The target is a CENP-V/GFA domain-containing protein from Coleophoma.

Target sequence: MASVNGACNCGAVQISIPEADFPKESLLCHCLNCKASGSALASLNLVIPASSVKMEKGQPKKYLETEGASGKPLDRWFCGDCGSPCFSISSAMPEISFVKSGLFMKEFKKTGRTMPAPAKEGWWRNHEEWEKSVGRNVVE

Starting nanobody, numbered sequentially rather than by an antibody scheme: EVQLVESGGGLVQAGGSLRLSCVASGIITSENLRAWYRQPPGNERDWVATIFNQRISYADSVKGRFTVSRDNAKNTLYLQMNSLEPEDTATYYCWDFWRDIWGQGTLVTVSS

Structure prediction before any mutation:
Amino acid sequence: MASVNGACNCGAVQISIPEADFPKESLLCHCLNCKASGSALASLNLVIPASSVKMEKGQPKKYLETEGASGKPLDRWFCGDCGSPCFSISSAMPEISFVKSGLFMKEFKKTGRTMPAPAKEGWWRNHEEWEKSVGRNVVE
Amino acid sequence: EVQLVESGGGLVQAGGSLRLSCVASGIITSENLRAWYRQPPGNERDWVATIFNQRISYADSVKGRFTVSRDNAKNTLYLQMNSLEPEDTATYYCWDFWRDIWGQGTLVTVSS
């Protein structure tokens, strides 16, 4: 079956996800730790079964986050060489990988593939006043 | 407006079985992510099981004893609980990830 390939900025960490498990919608998370870890207004997450994320090259490093907005421990995996956020796994939902859409943006731009649009925005209360929501379900 | 309603809780002796139901109002798509959680008295809510489209996952503490199934025609998610132990005593909740809604819960009490 066809797979969707993603890579960190430097290429040292590469993953693949079966096309059948690649989501049609995404999650924007506005929690402060997502903003800090990605230096961004929000993280754009692909919600994927953890067992479907195949490591093709390299091994990301793990940061254990115990002081997050959810109150549950979260493993944030990132490339140790370039710092690219790769995916996160919450102890509250250990069967799900929140894969960072940035891993796919270079390839999607090259092939003309559209990134799945957000269906949900979490922690919207942390947005800047000049932002507008884009997700179908906006959760403060 | 989508609502989730759990039912099927009750008092059961250790070793017994119960089947919980979570009925959702509204239209359910094939890309559903729904889960069962439980909250023991005086404790935090713990993950029990998840159905993500066709994949089902279980917490280690319930593997082999609990089974999730789904009836899409009835918009219902089931949790079959076998070999119940006193530690399974909790209020059980279902949750829809994409809509971020919870049911009101159904109490399960397992007596020794």

All structures and binding outcomes here are computed, not measured.

Problem: The first design makes L33K in CDR1, where leucine packs against the target's Ile96. Does this reduce the binder's predicted hold?

Solution: Yes, the predicted hold is greatly reduced, and no reliable pose emerges. Lysine probably brings a charge to a spot that needs a nonpolar side chain. The starting sequence remains the baseline.

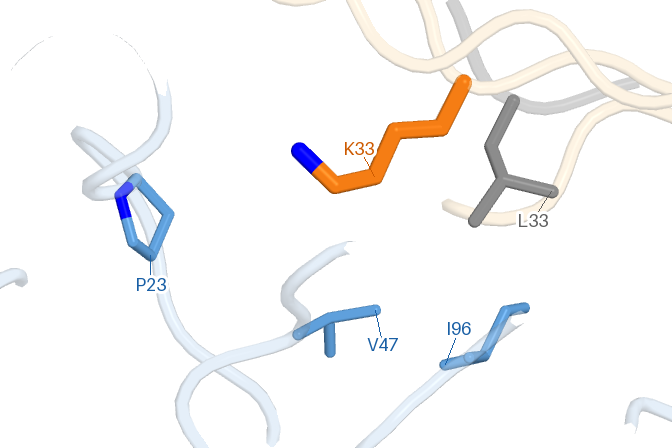
L33K near target Pro23, Val47 and Ile96, with the old side chain gray, the new one orange and target residues blue. Throughout, dashed lines are the polar contacts of just the one model drawn; the text follows the consensus of the predictions, so the two can differ.

Problem: R55K edits a CDR2 arginine that forms a salt bridge with target Asp21, rests on Pro49 and hydrogen-bonds to Ser52. Does it qualify as a predicted improvement?

Solution: It doesn't; predicted binding is about flat, and the baseline stays. Lysine keeps only the Pro49 contact, and binder Arg99 loses a backbone hydrogen bond to target Asn137. These polar links seem dispensable in this pose, at least while position 55 stays positive.

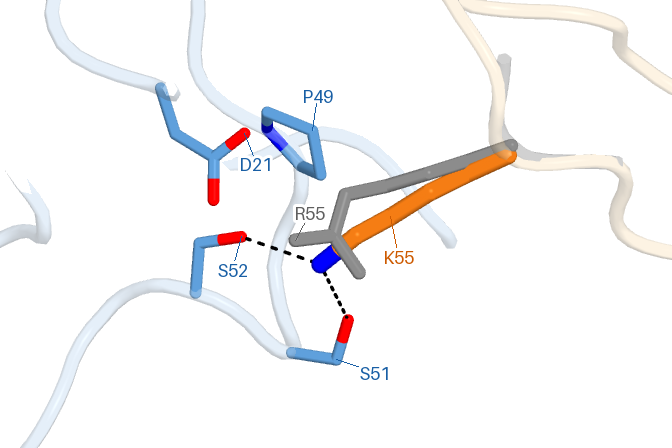
R55K beside target Asp21, Pro49, Ser51 and Ser52.

Problem: F52D replaces a CDR2 ring lying against target Val47, Ile48 and Pro49. Is this design predicted to be the better binder?

Solution: No, it is predicted far worse and is dropped. It has no dependable pose, plausibly because aspartate is costly to bury against nonpolar residues.

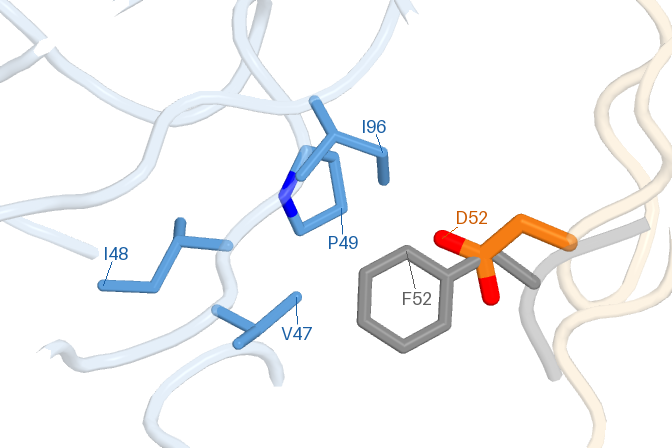
F52D with target Val47, Ile48, Pro49 and Ile96.

Problem: N32R/F97G edits two loops. Asn32 in CDR1 has no steady contact, while Phe97 in CDR3 packs against target Val47, Met93 and Phe98 and makes a backbone hydrogen bond to Lys120. Does the pair loosen the modelled hold?

Solution: No, the modelled hold becomes firmer, and this design becomes the baseline. The pose shifts. Arg32 hydrogen-bonds to the backbone of target Ala20, despite the like charge of Lys24 nearby, and Gly97 only grazes target Leu27 and Val47.

In the framework, Tyr37 gains packing with target Met93 and a hydrogen bond to Glu95, and Glu44 gains packing with target Lys72. Binder Phe52 leaves target Val47 and Ile48, and binder Arg55 leaves Pro49. Removing the ring may let the binder settle differently, but neither edit is tested alone.

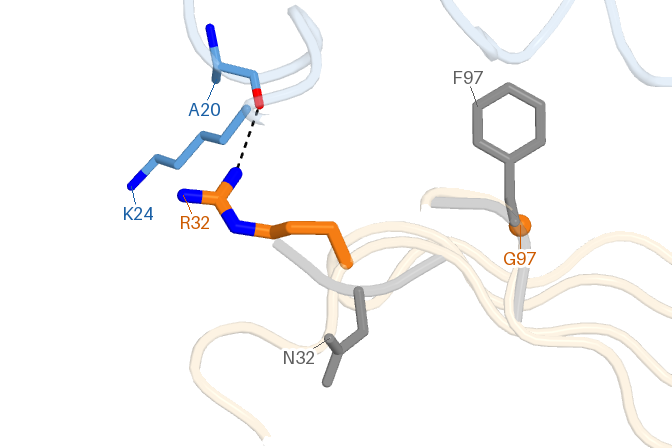
N32R/F97G near target Ala20 and Lys24, with the old binder laid onto the new pose.

Problem: G97M adds a side chain where glycine skims target Leu27 and Val47. If only predicted gains are worth keeping, does it qualify?

Solution: It doesn't; predicted binding falls sharply, so Gly97 stays. No trustworthy pose is found, suggesting that the shifted arrangement leaves little room here.

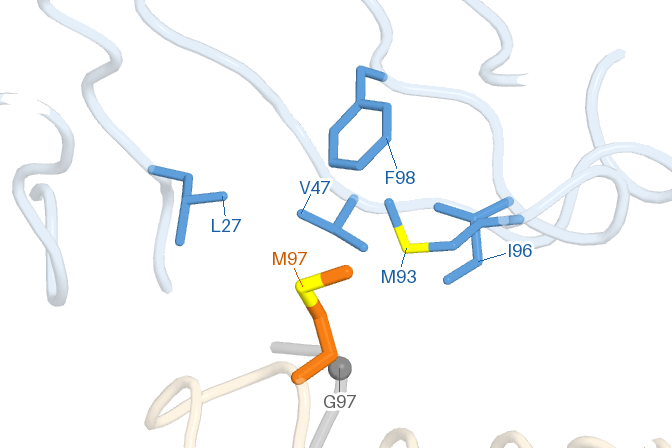
G97M among target Leu27, Val47, Met93, Ile96 and Phe98.

Problem: W95Y/W98T replaces two CDR3 tryptophans. Trp95 covers target Val47, Met93 and Ile96, while Trp98 lies on target Pro23 and Lys24 and hydrogen-bonds to the Val47 backbone. Is this the better predicted binder?

Solution: No, it is predicted worse, and the baseline stands. Tyr95 keeps Met93 and Ile96 but loses Val47, and Thr98 only brushes target Glu25, Leu27 and Ala119. Binder Arg99 also loses its contacts with Glu25 and Ala119. The smaller side chains probably cover too little surface.

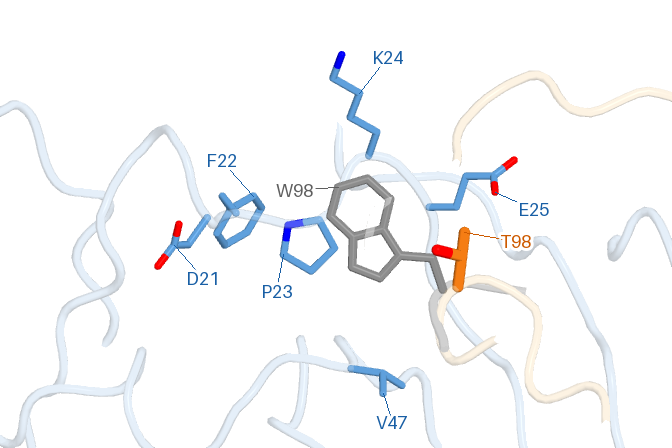
W98T with target Asp21, Phe22, Pro23, Lys24, Glu25 and Val47.

Problem: T50A/W95M changes CDR2's Thr50, which hydrogen-bonds to target Glu95, and Trp95, which sits on target Val47, Met93 and Ile96. Is the predicted hold reduced?

Solution: Yes, it is predicted to weaken severely, and both edits are discarded. No pose is reliable. Losing the hydroxyl, the broad ring or both could be responsible.

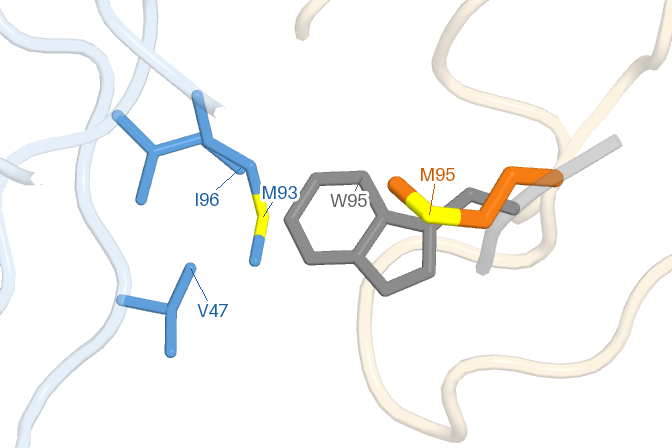
W95M facing target Val47, Met93 and Ile96.

Problem: W98Y swaps the ring that meets target Pro23 and Lys24 and hydrogen-bonds to the Val47 backbone. Does it count as a predicted gain?

Solution: It doesn't; computed binding is roughly unchanged, so Trp98 stays. Tyrosine retains only the Pro23 contact, hinting that an aromatic ring there supplies most of what is needed.

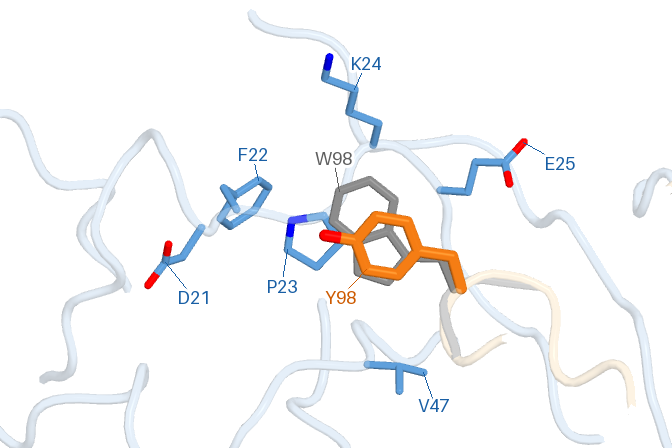
W98Y alongside target Asp21, Phe22, Pro23, Lys24, Glu25 and Val47.

Problem: N53T/R99S edits CDR2 and CDR3. Asn53 hydrogen-bonds to target Asp21 and the Ala20 backbone. Arg99 forms a salt bridge with target Glu25, packs against Ala119 and lies near Arg136. Is this design predicted to bind better?

Solution: Yes, it is predicted better and becomes the baseline. Thr53 has no steady contact, and Ser99 only lightly touches target Glu25, Leu27, Ala119, Lys120 and Arg136. Binder Asp96 now sits near the like-charged Glu25. Relief of repulsion from Arg136 may help, but the contacts do not readily explain the gain or show which edit provides it.

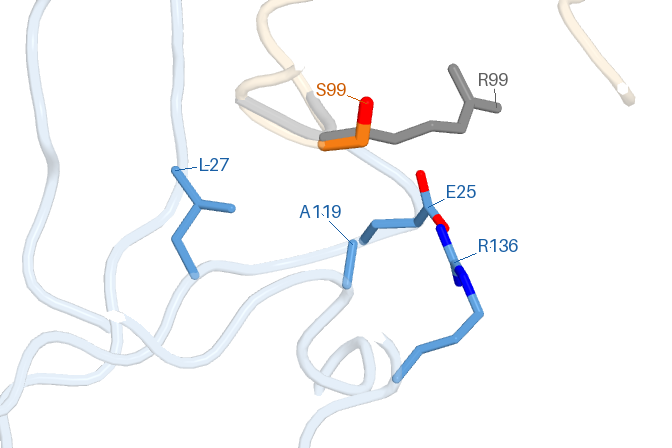
R99S near target Glu25, Leu27, Ala119 and Arg136.

Problem: F52I replaces the ring that now rests on target Asp21 and Pro49. Does it weaken the modelled hold?

Solution: No, the modelled hold is firmer, and Ile52 joins the baseline. It touches the same two residues, while binder Trp47 loses its packing with target Pro94. A compact nonpolar side chain may fit the shifted pose better, though no added contact accounts for this.

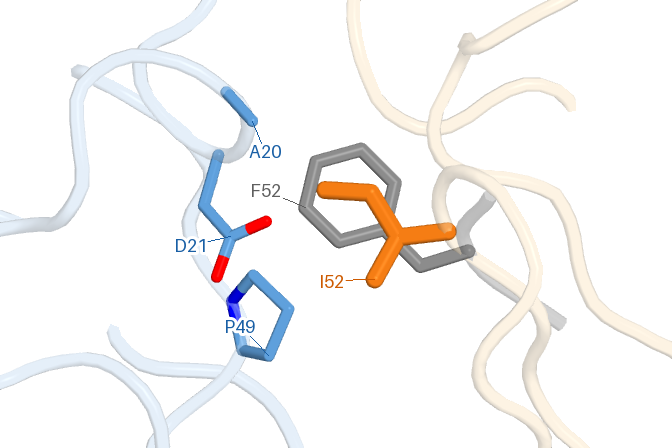
F52I beside target Ala20, Asp21 and Pro49.

Problem: R55Y/G97L changes the arginine paired with target Asp21 and the glycine just reaching target Leu27 and Val47. On a budget limited to predicted improvements, does it qualify?

Solution: It doesn't; predicted binding drops steeply, and the baseline is kept. No convincing pose appears. Leucine may crowd position 97 as methionine seems to, and the lost charge could add to the cost.

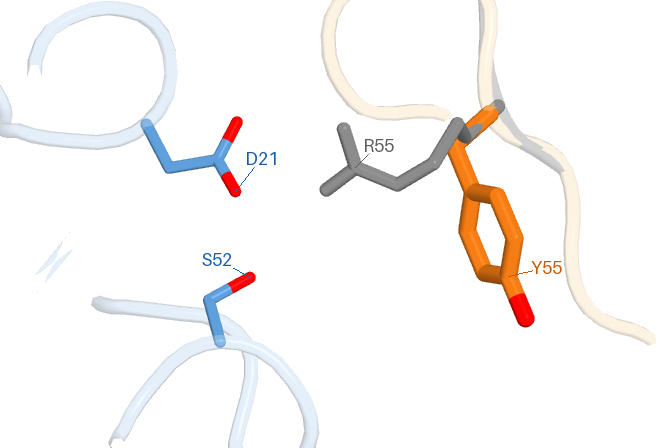
R55Y near target Asp21 and Ser52, overlaid on the baseline pose.

Problem: In T53V/R55G, the outgoing threonine scarcely meets target Ala20 and Asp21, and the arginine forms a salt bridge with Asp21. Is this predicted to be the stronger binder?

Solution: No, it is predicted much weaker and is set aside. Its pose is unresolved. Unlike the lysine tolerated earlier, glycine removes the charge and loosens the backbone, although Val53 may also contribute.

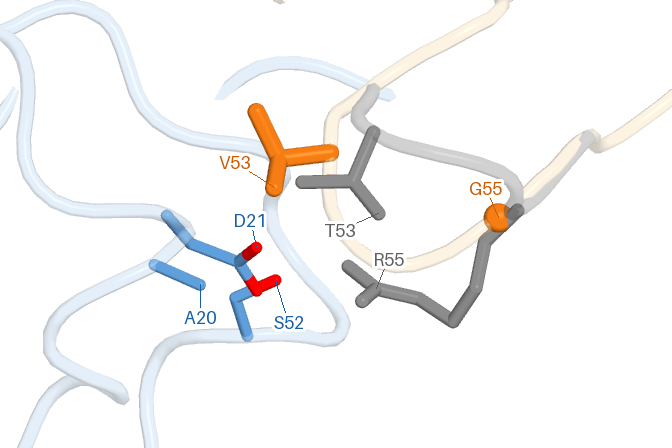
T53V/R55G near target Ala20, Asp21 and Ser52, overlaid on the baseline pose.

Problem: G97T puts a small branched side chain where glycine grazes target Leu27 and Val47. Does the expected hold suffer?

Solution: Yes, the expected hold is far weaker, and glycine is retained. There is no reliable pose. Even threonine may be too large, or the loop may need a backbone shape that glycine adopts more easily.

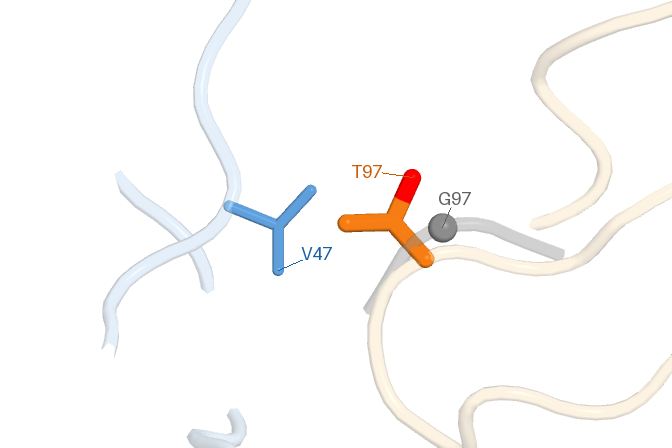
G97T beside target Val47, overlaid on the baseline pose.

Problem: W95M, now alone, replaces the ring spanning target Val47, Met93 and Ile96. Does it earn a place by improving predicted binding?

Solution: It doesn't; predicted binding goes far down, so Trp95 stays. This edit alone is enough to leave the pose uncertain, probably because a thin, flexible chain cannot cover the patch as tryptophan does.

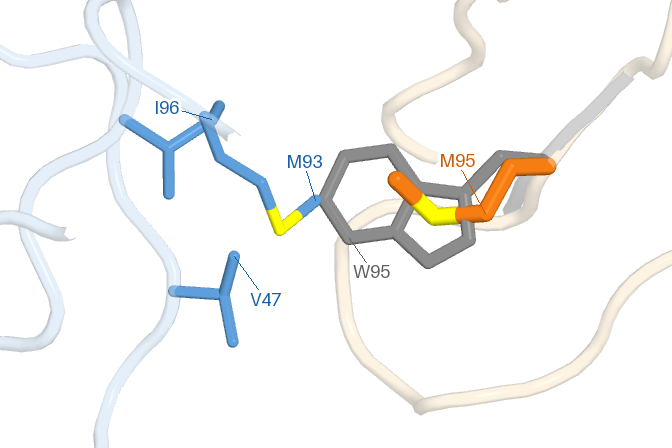
W95M with target Val47, Met93 and Ile96, overlaid on the baseline pose.

Problem: R55S/S99R replaces the arginine paired with target Asp21 and the serine skimming target Glu25, Leu27, Ala119, Lys120 and Arg136. Is better binding predicted?

Solution: No, the prediction is far worse, and neither edit is kept. No pose is dependable. The design moves positive charge away from Asp21 and back toward Arg136, and either change could hurt.

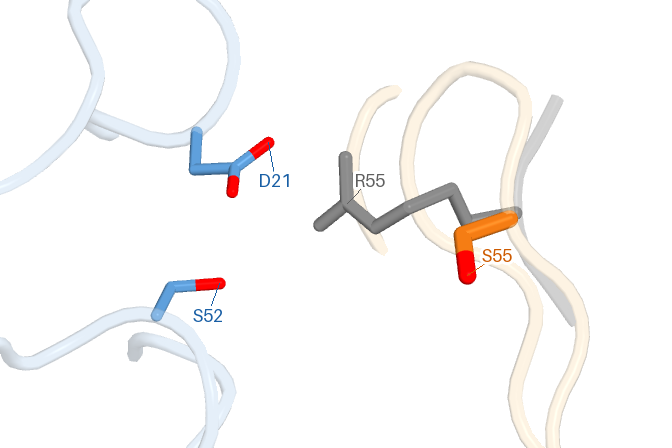
R55S near target Asp21 and Ser52, overlaid on the baseline pose.

Problem: T53F/W95I changes the threonine brushing target Ala20 and Asp21 and the tryptophan covering target Val47, Met93 and Ile96. Does it lessen the computed hold?

Solution: Yes, the computed hold is much reduced, and the baseline remains. No clear pose results. Given the W95M result, losing the ring at 95 is a likely cause, while the effect of Phe53 is unknown.

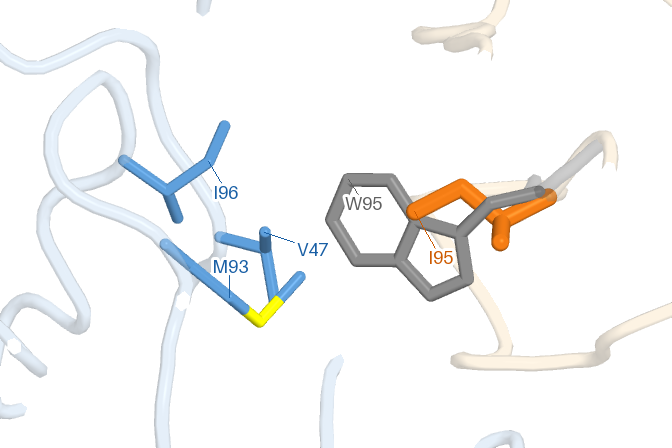
W95I with target Val47, Met93 and Ile96, overlaid on the baseline pose.

Problem: G97W/D100W edits CDR3, where Gly97 lightly meets target Leu27 and Val47, and Asp100 packs against target Leu27 and Lys120, forming a salt bridge with the latter. Does it qualify as a predicted gain?

Solution: It doesn't; predicted binding falls heavily, and both edits are dropped. The binder cannot be placed reliably. Crowding at 97 would fit the other replacements of this glycine, and the charge pair is removed too.

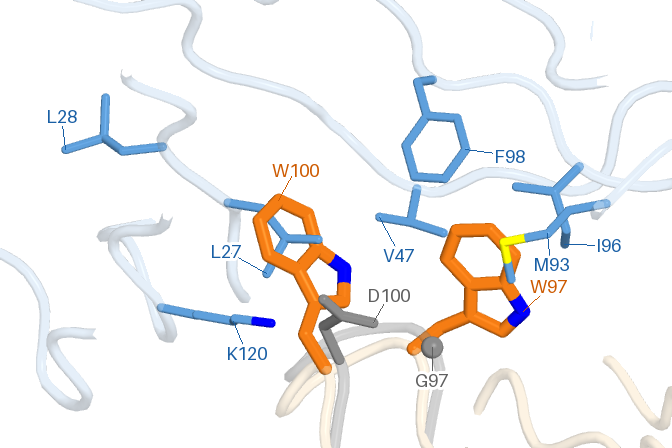
G97W/D100W among target Leu27, Leu28, Val47, Met93, Ile96, Phe98 and Lys120, overlaid on the baseline pose.

Problem: I52F/S99T changes the isoleucine on target Asp21 and Pro49 and the serine grazing target Glu25, Leu27, Ala119, Lys120 and Arg136. Is this design predicted to be the better binder?

Solution: No, it is predicted far worse, and the baseline holds. Phe52 keeps the same partners, Thr99 packs against Ala119, and binder Trp47 regains target Pro94. Undoing F52I probably costs something, but these contacts do not explain so large a drop.

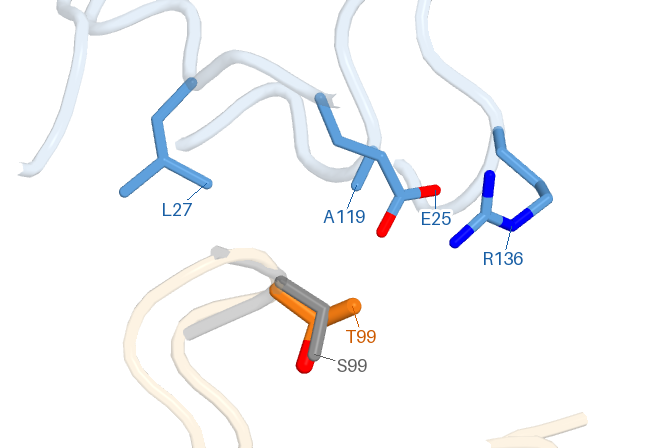
S99T near target Glu25, Leu27, Ala119 and Arg136.

The best design overall carries N32R/F52I/N53T/F97G/R99S and is predicted to bind far better than the start, with a confidently modelled interface: EVQLVESGGGLVQAGGSLRLSCVASGIITSERLRAWYRQPPGNERDWVATIITQRISYADSVKGRFTVSRDNAKNTLYLQMNSLEPEDTATYYCWDGWSDIWGQGTLVTVSS

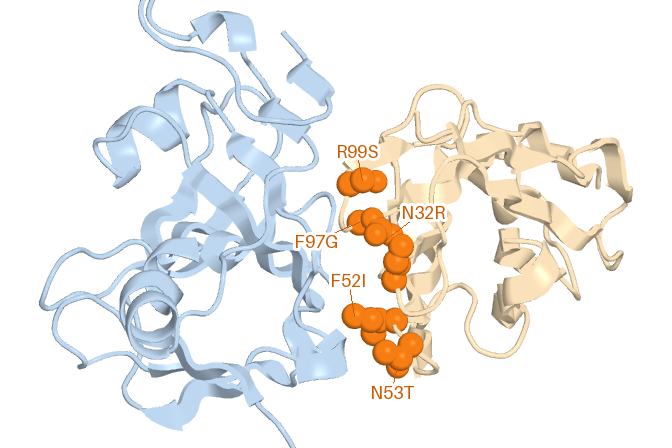
The final complex, with the target pale blue, the binder pale orange and side chains that differ from the start as orange spheres.

The predictions favor a binder with a nonpolar core: Trp95 over target Val47, Met93 and Ile96, Leu33 against target Val47, Pro49 and Ile96, and Ile52 on target Pro49. Binder position 98 suits an aromatic ring, tryptophan or tyrosine, against target Pro23.

Around this core, the favored model has binder Tyr37, Trp47 and Thr50 hydrogen-bonding to target Glu95. Binder Arg32, Glu44, Arg55 and Asp100 form salt bridges with target Glu25, Lys72, Asp21 and Lys120, respectively, though none is shown to be essential alone. In this pose, the predictions favor glycine at binder position 97, and Ser99 together with Thr53.

They disfavor lysine at 33, aspartate at 52, a smaller residue at 95 and every side chain tried in place of Gly97. Designs lacking a positive charge at 55 are also predicted to fare poorly, although each carries a second edit.